The target was a DNA-binding helix-turn-helix protein from unclassified Caudoviricetes.

Target sequence: MRKNSELFREKLTLVVSELMEAHGLHQKDIGHKVSSPQGLNNMLGGRMNNPSASFLACMKLEFGVNPDWLVDDNLPVKYKGRYLKQSEGLPENVLRNVDLWQQILDSGLAADIRLLLKLNQKSKNLISKAIRDLAKKNKLS

Starting nanobody, numbered sequentially along the chain: DVQLQESGGGLVQAGGSLRLSCAASGSISSLLGIGWWRQAPGKEREFVARIKNDGTIRLADSVKGRFTISIDSAENTLALQMNRLKPEDTAVYYCFAAKQGIYWGQGTQVTVSS

Predicted complex (target, then binder):
Amino acid sequence: MRKNSELFREKLTLVVSELMEAHGLHQKDIGHKVSSPQGLNNMLGGRMNNPSASFLACMKLEFGVNPDWLVDDNLPVKYKGRYLKQSEGLPENVLRNVDLWQQILDSGLAADIRLLLKLNQKSKNLISKAIRDLAKKNKLS
Amino acid sequence: DVQLQESGGGLVQAGGSLRLSCAASGSISSLLGIGWWRQAPGKEREFVARIKNDGTIRLADSVKGRFTISIDSAENTLALQMNRLKPEDTAVYYCFAAKQGIYWGQGTQVTVSS
Repeated sequence: MRKNSELFREKLTLVVSELMEAHGLHQKDIGHKVSSPQGLNNMLGGRMNNPSASFLACMKLEFGVNPDWLVDDNLPVKYKGRYLKQSEGLPENVLRNVDLWQQILDSGLAADIRLLLKLNQKSKNLISKAIRDLAKKNKLS
Repeated sequence: DVQLQESGGGLVQAGGSLRLSCAASGSISSLLGIGWWRQAPGKEREFVARIKNDGTIRLADSVKGRFTISIDSAENTLALQMNRLKPEDTAVYYCFAAKQGIYWGQGTQVTVSS
């Protein structure tokens, strides 16, 4: 059985190279969209083999990369499901919010959003109402 | 892990031909893919051509019909045959390889004079 670090590294290399070709992007441009150029370089170089949830979410959101495949030691490198199909209801809509995701990362709100997503629906509704009420007070759309 | 060395760059008149070579330190058959990118003065590096380990080839639209990419398995080298060169093809040409990581050569200068 191949070592987990080698398999992850090959999978990441495959999709990064395909994305560079398809989008006309450099490795650093992909790095900026999903983590940082240095973070991506460390993972491709084998110096970091445990990708963060944020990295996996950004790969999925920006490029449709299937995070379950990327980290699954039982799926092969050339897996036909390594990209999520555009017919799934959320990936395309989420990709349109690329600027929003970057703003969340830059503002340091990602941890708070992770906590929000774990709350029960009643608590989520209370927070959502508070956000909307404050937005009205500040005349935000 | 993968060391790449380009050769064959130079000065050529428009309409002429050049053949670039890229020597790899490991077997090219063990790579996920190998190919060429280029960077013109004042521009971003752009994709030119690549071969994957299943033999599939992709060429950028700007070079289709003029450039041919190939592997010499006996010499363990990647080649780029560039025909009907235009001044717009002037660039530093970089060999790249994908395996466990993406690896780049140092580049070779191609200059096409009008």

All structures and binding effects described here were computed, so none should be taken as a laboratory result.

The first design combined K52E/Q100M/I102Q and was predicted to bind far worse than the starting nanobody, which remained the baseline. The binder's Lys52 had formed a salt bridge with target Glu18, while Gln100 lay against target Arg9 and Glu10, and Ile102 against Val16 and Ser17. The variant had no reliable placement. Putting an acid opposite Glu18 plausibly caused repulsion, although the other changes may have contributed.

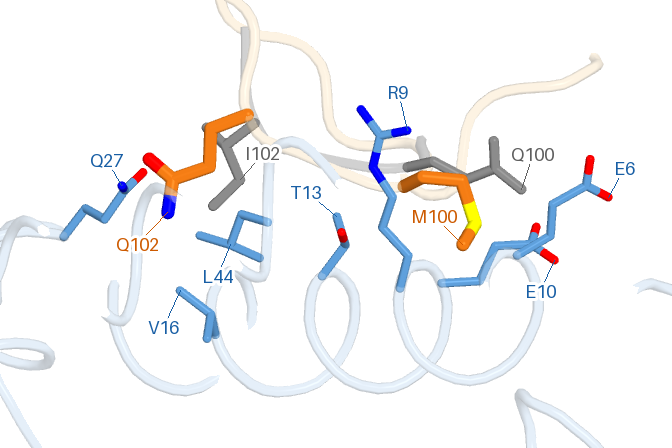
I102Q and Q100M overlaid on the baseline pose near target Arg9, Glu10 and Val16, with old side chains gray, new ones orange and target residues blue. Here and below, any dashes link polar atoms that lie close in one sampled model; the text goes by what most predictions agree on, which may be fewer bonds.

With L32A/F96M/G101M, the modelled interface deteriorated sharply, leaving the binding position uncertain. Leu32 in the binder's CDR1 had rested on target Thr13 and Leu14, and the backbone of Gly101 in CDR3 had hydrogen-bonded to Thr13. Alanine may have covered too little surface, and methionine may have crowded that close backbone approach.

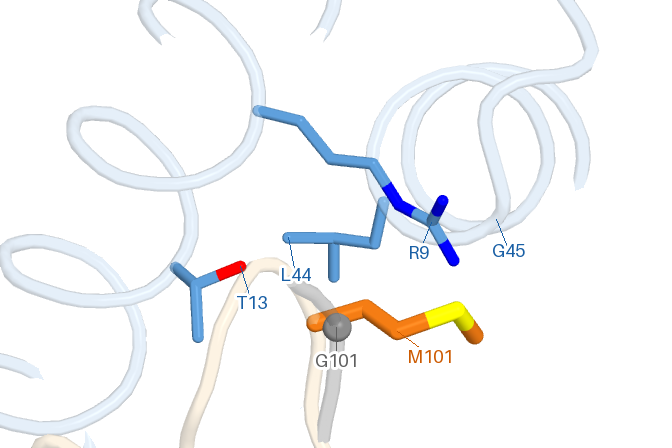
G101M overlaid on the baseline pose beside target Arg9, Thr13 and Leu44.

K52Y/F96R/Y103T was also predicted to bind much worse, and no dependable complex emerged. The binder's Phe96 and Tyr103 had only grazed the target, so the clearest loss was the charge that paired Lys52 with target Glu18. Its share of the effect was not isolated.

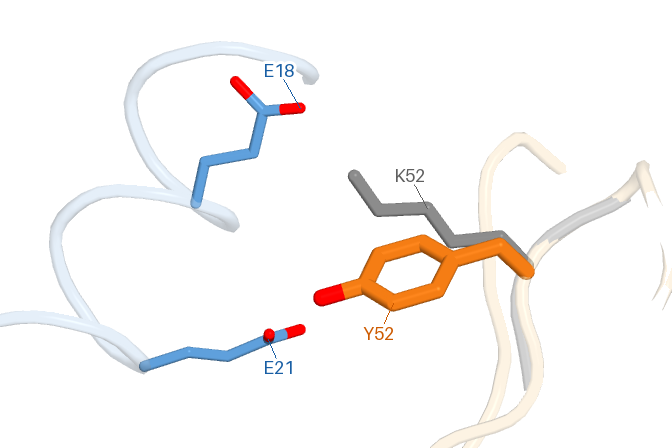
K52Y overlaid on the baseline pose near target Glu18 and Glu21.

The single change R50Y made the modelled interface deteriorate severely. Arg50 in the binder's CDR2 had lain against target Glu21 and formed a salt bridge with it. The tyrosine variant found no settled position, suggesting that a rigid, neutral ring suited this acidic spot poorly.

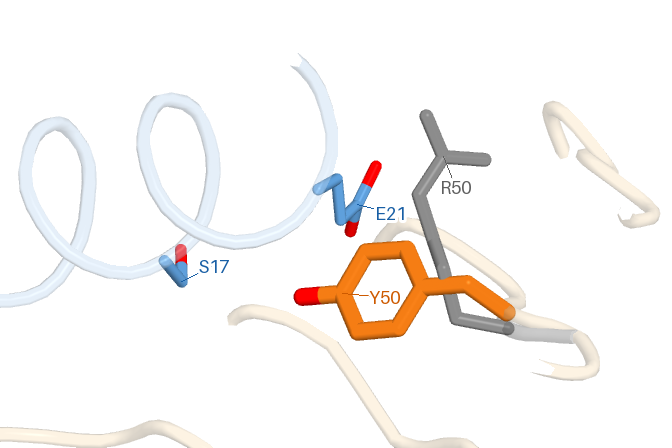
R50Y overlaid on the baseline pose beside target Ser17 and Glu21.

Next came R50W/A98V/G101N, predicted to bind far worse. Again an aromatic ring replaced the binder's partner for target Glu21, and the complex could not be placed reliably. This echoed the tyrosine result, though enlarging binder residues 98 and 101 near target Thr13 could also have mattered.

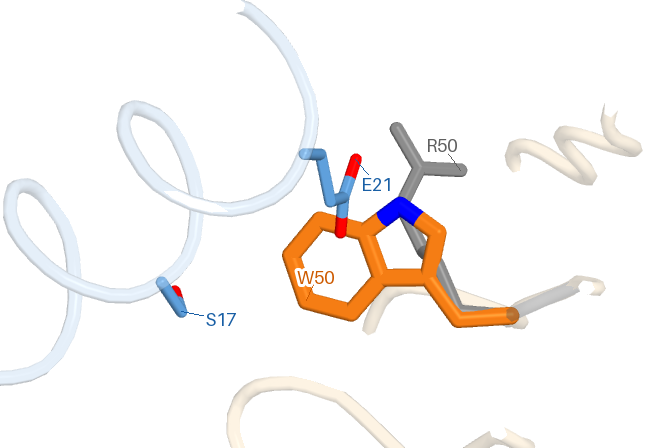
R50W overlaid on the baseline pose beside target Ser17 and Glu21.

For L32Y alone, the modelled interface deteriorated greatly. The binder's leucine had fitted against target Thr13 and Leu14, whereas tyrosine gave no trustworthy arrangement. The larger, flatter side chain probably fitted that surface badly.

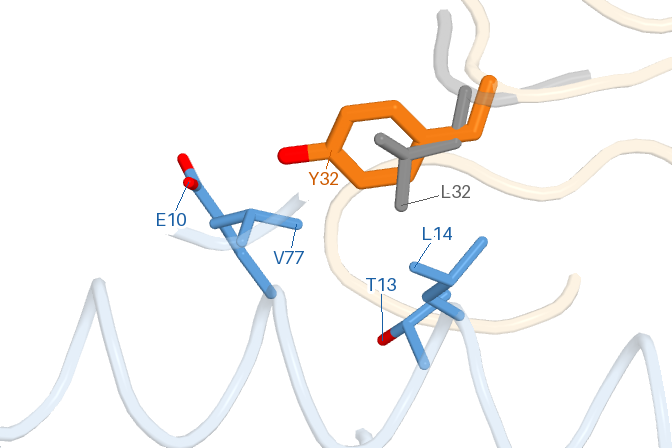
L32Y among target Glu10, Thr13, Leu14 and Val77.

The design carrying A98L was predicted to bind far better and became the baseline. Ala98 in the binder's CDR3 had scarcely reached target Thr13 and Ser17, but leucine nestled against both, apparently filling spare room along the helix. Other binder residues adjusted: Lys52 gained packing against Glu18, while Leu32 shifted from Thr13 toward Glu10. Arg50 lost its packing on Glu21 but kept the salt bridge, and Ile102 drew away from Val16.

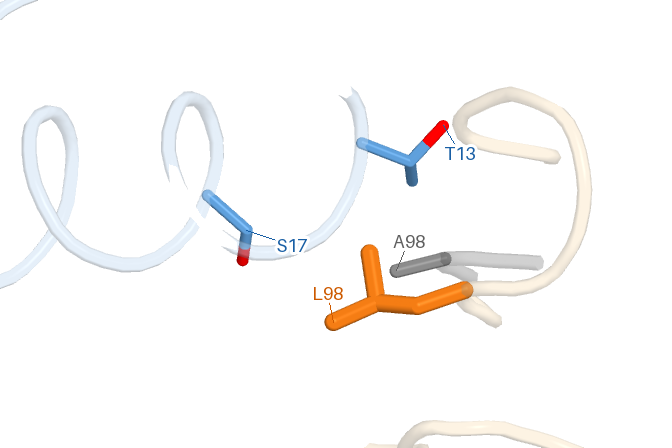
A98L beside target Thr13 and Ser17.

On this background, L32K/R50P/L98I caused a steep deterioration of the modelled interface, with no clear binding position. Proline could not continue the binder's salt bridge to target Glu21 and may have distorted the strand. Isoleucine, which branches closer to the backbone, may also have fitted target Thr13 and Ser17 less well than leucine.

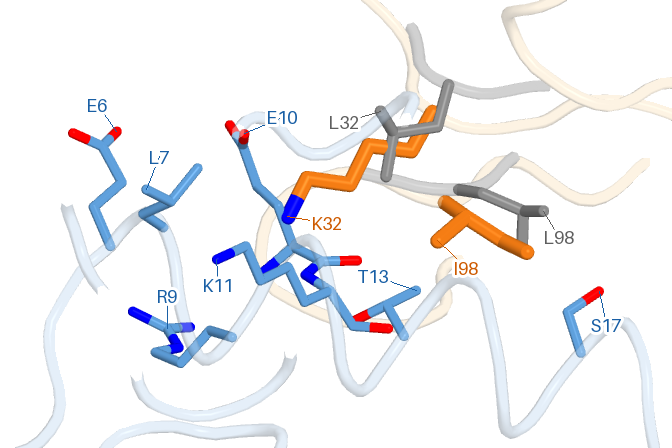
L32K and L98I overlaid on the baseline pose near target Glu10, Thr13 and Ser17.

R50H/F96H/Q100N was predicted to bind considerably worse. In the baseline, the binder's Gln100 hydrogen-bonded to target Glu6 and Glu10, and Arg50 paired with Glu21. Both replacements were shorter, and histidine is usually uncharged, so these links may have been lost. The model was too uncertain to show which.

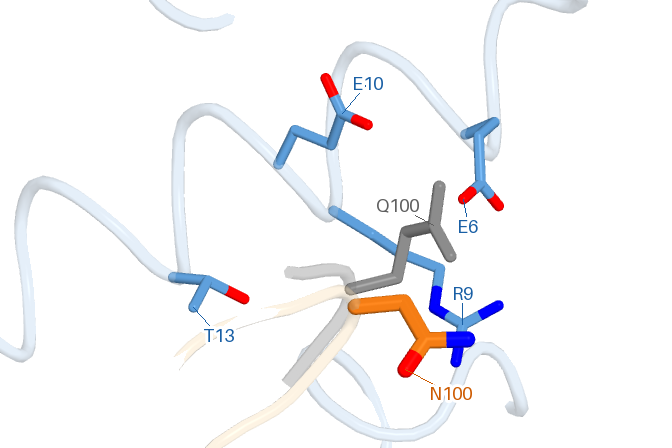
Q100N near target Glu6, Arg9, Glu10 and Thr13.

When L32H/D54N/R58F was tried, the modelled interface deteriorated markedly and had no dependable geometry. The binder's Arg58 had also formed a salt bridge to target Glu21, which phenylalanine could not supply. Histidine meanwhile put a polar ring where Leu32 had met target Glu10. Either might have outweighed the change at Asp54, which only brushed target Lys78.

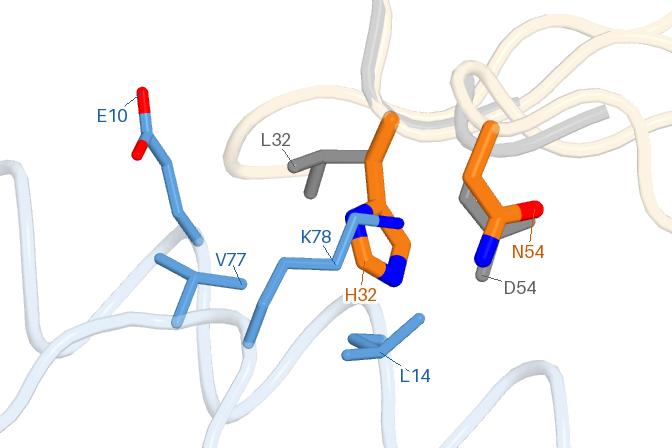
L32H and D54N overlaid on the baseline pose near target Glu10, Leu14 and Lys78.

N53S left predicted binding essentially unchanged and was not kept. Serine in the binder's CDR2 hydrogen-bonded to target Lys78 just as asparagine had, so the smaller polar group seemed to do the same job.

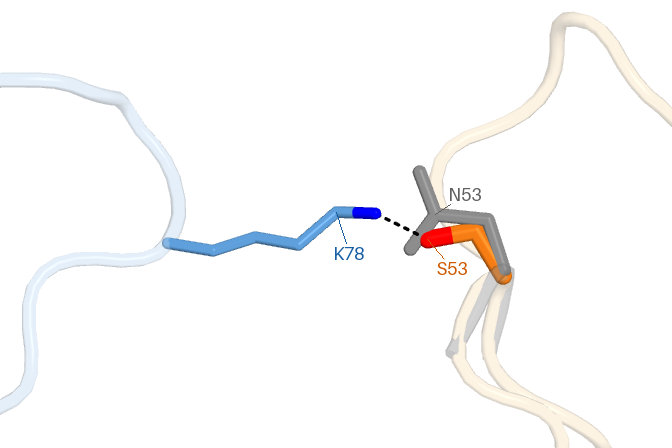
N53S beside target Lys78.

With N53R/D54W/Q100F, the modelled interface improved, and this design became the baseline. The binder's Trp54 lay against target Leu14 and Lys78, where aspartate had made little contact. Phe100 gave up glutamine's hydrogen bonds but still covered target Glu6, Arg9 and Glu10. Arg53 lost the hydrogen bond to Lys78 and only skimmed Glu10. Elsewhere in the binder, Leu32 regained target Thr13, Ile102 settled against Ser17 and Met20, and Glu44 left His26. Even charged side chains have carbon stems that a ring can cover, so broader packing plausibly outweighed the lost bonds, although no single change could be credited.

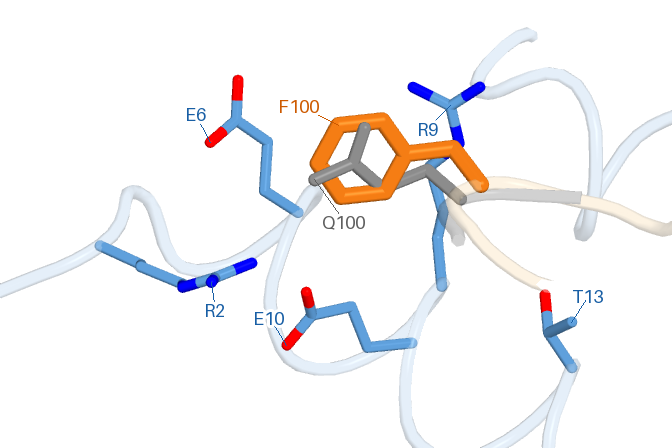
Q100F near target Glu6, Arg9 and Glu10.

The combination L32K/R53E/G101Q was predicted to bind far worse, without a well-defined complex. It put a charge at the binder's packing position 32, brought an acid near target Glu10, and added a side chain to Gly101, whose backbone had bonded to target Thr13. Any of these could have been responsible.

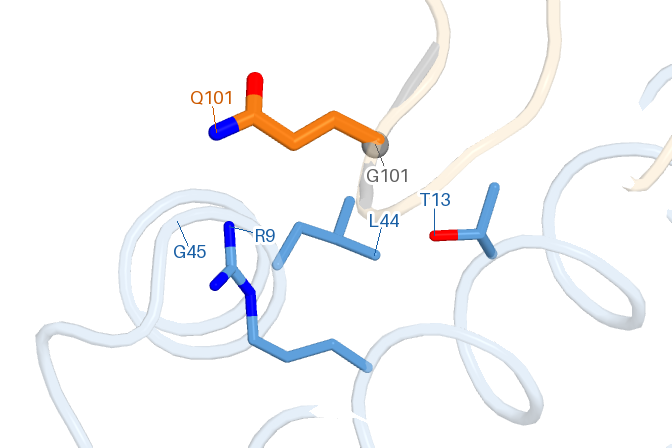
G101Q overlaid on the baseline pose beside target Arg9, Thr13 and Leu44.

After R53S/L98F/F100I, the modelled interface deteriorated heavily and its arrangement became unreliable. Serine had been tolerated at binder position 53 earlier, which pointed toward the CDR3 changes. Phenylalanine may have been too bulky against target Thr13 and Ser17, or isoleucine too small to span Glu6, Arg9 and Glu10.

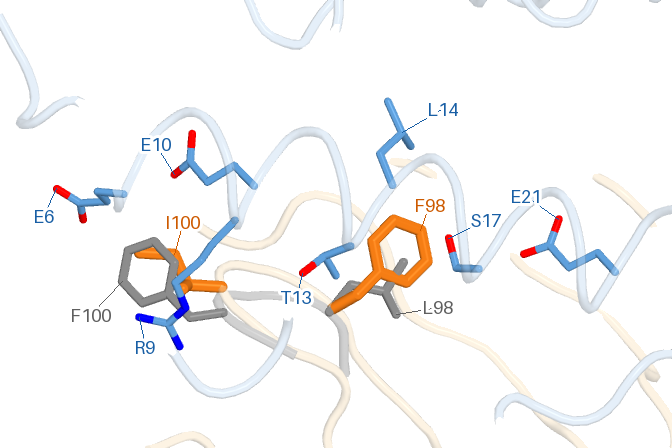
L98F and F100I near target Glu6, Arg9, Glu10, Thr13 and Ser17.

Predicted binding held about level with R50N/R58K/F96L, so the baseline stayed. The binder's Asn50 hydrogen-bonded to target Glu21, Lys58 preserved a salt bridge to it, and Leu96 made no lasting contact. Binder Arg53 gained a salt bridge to target Glu10, while Lys52 lost its bridge to Glu18 but also escaped the like charge of target Arg82. A positive charge at position 50 was therefore dispensable in this setting, perhaps because Glu21 still had suitable polar partners.

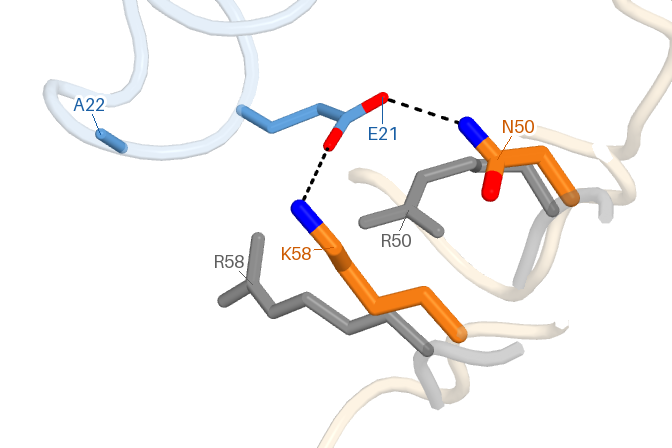
R50N and R58K beside target Glu21 and Ala22.

The design with R58N/L98S/K99N was predicted to bind much worse and could not be positioned with any certainty. It removed the charge pairing binder residue 58 with target Glu21 and shrank the leucine that had filled the space at target Thr13 and Ser17. Both were likelier causes than replacing the binder's Lys99, which had made only glancing contact.

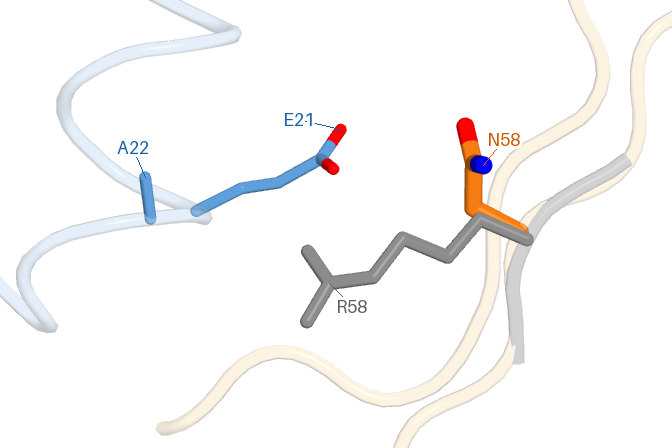
R58N overlaid on the baseline pose beside target Glu21 and Ala22.

The best design overall carried N53R/D54W/A98L/Q100F. It was predicted to bind far better than the starting nanobody, with a confidently modelled interface.

Final sequence: DVQLQESGGGLVQAGGSLRLSCAASGSISSLLGIGWWRQAPGKEREFVARIKRWGTIRLADSVKGRFTISIDSAENTLALQMNRLKPEDTAVYYCFALKFGIYWGQGTQVTVSS

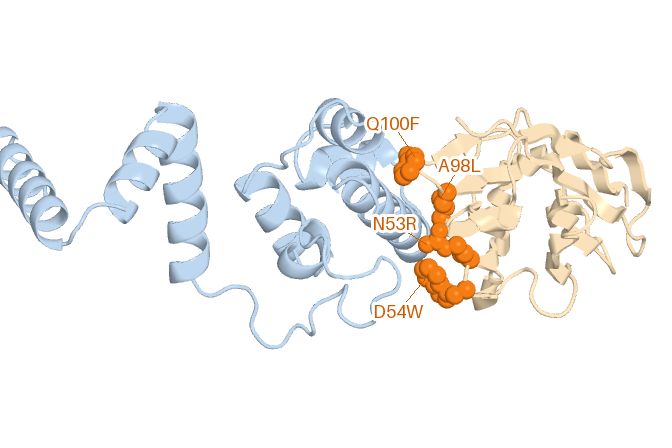
The final complex, with the target pale blue, the binder pale orange and side chains that differ from the start as orange spheres.

The predictions favored a binder that covered the target helix from Glu6 to Glu21 with well-fitted nonpolar side chains and met its acids with polar partners. Leucine at binder position 98, against target Thr13 and Ser17, was the clearest individual gain. Leu32 and the backbone of Gly101 also met Thr13, while Ile102 and framework Trp37 covered Met20. Aromatic rings were favored, as part of a joint change, at binder position 54 against target Leu14 and Lys78, and at 100 against Glu6, Arg9 and Glu10.

Target Glu21, flanked by the binder's Phe47, was best served in the models by arginine or lysine at position 58 together with arginine or asparagine at 50. Binder Lys52 complemented target Glu18, though that salt bridge could be traded away, and position 53 was comparatively tolerant. The predictions argued most directly against tyrosine at binder positions 32 and 50. From combined changes only, they also discouraged an acid at 52, losing the charge at 58, replacing Leu98, and adding a side chain at Gly101.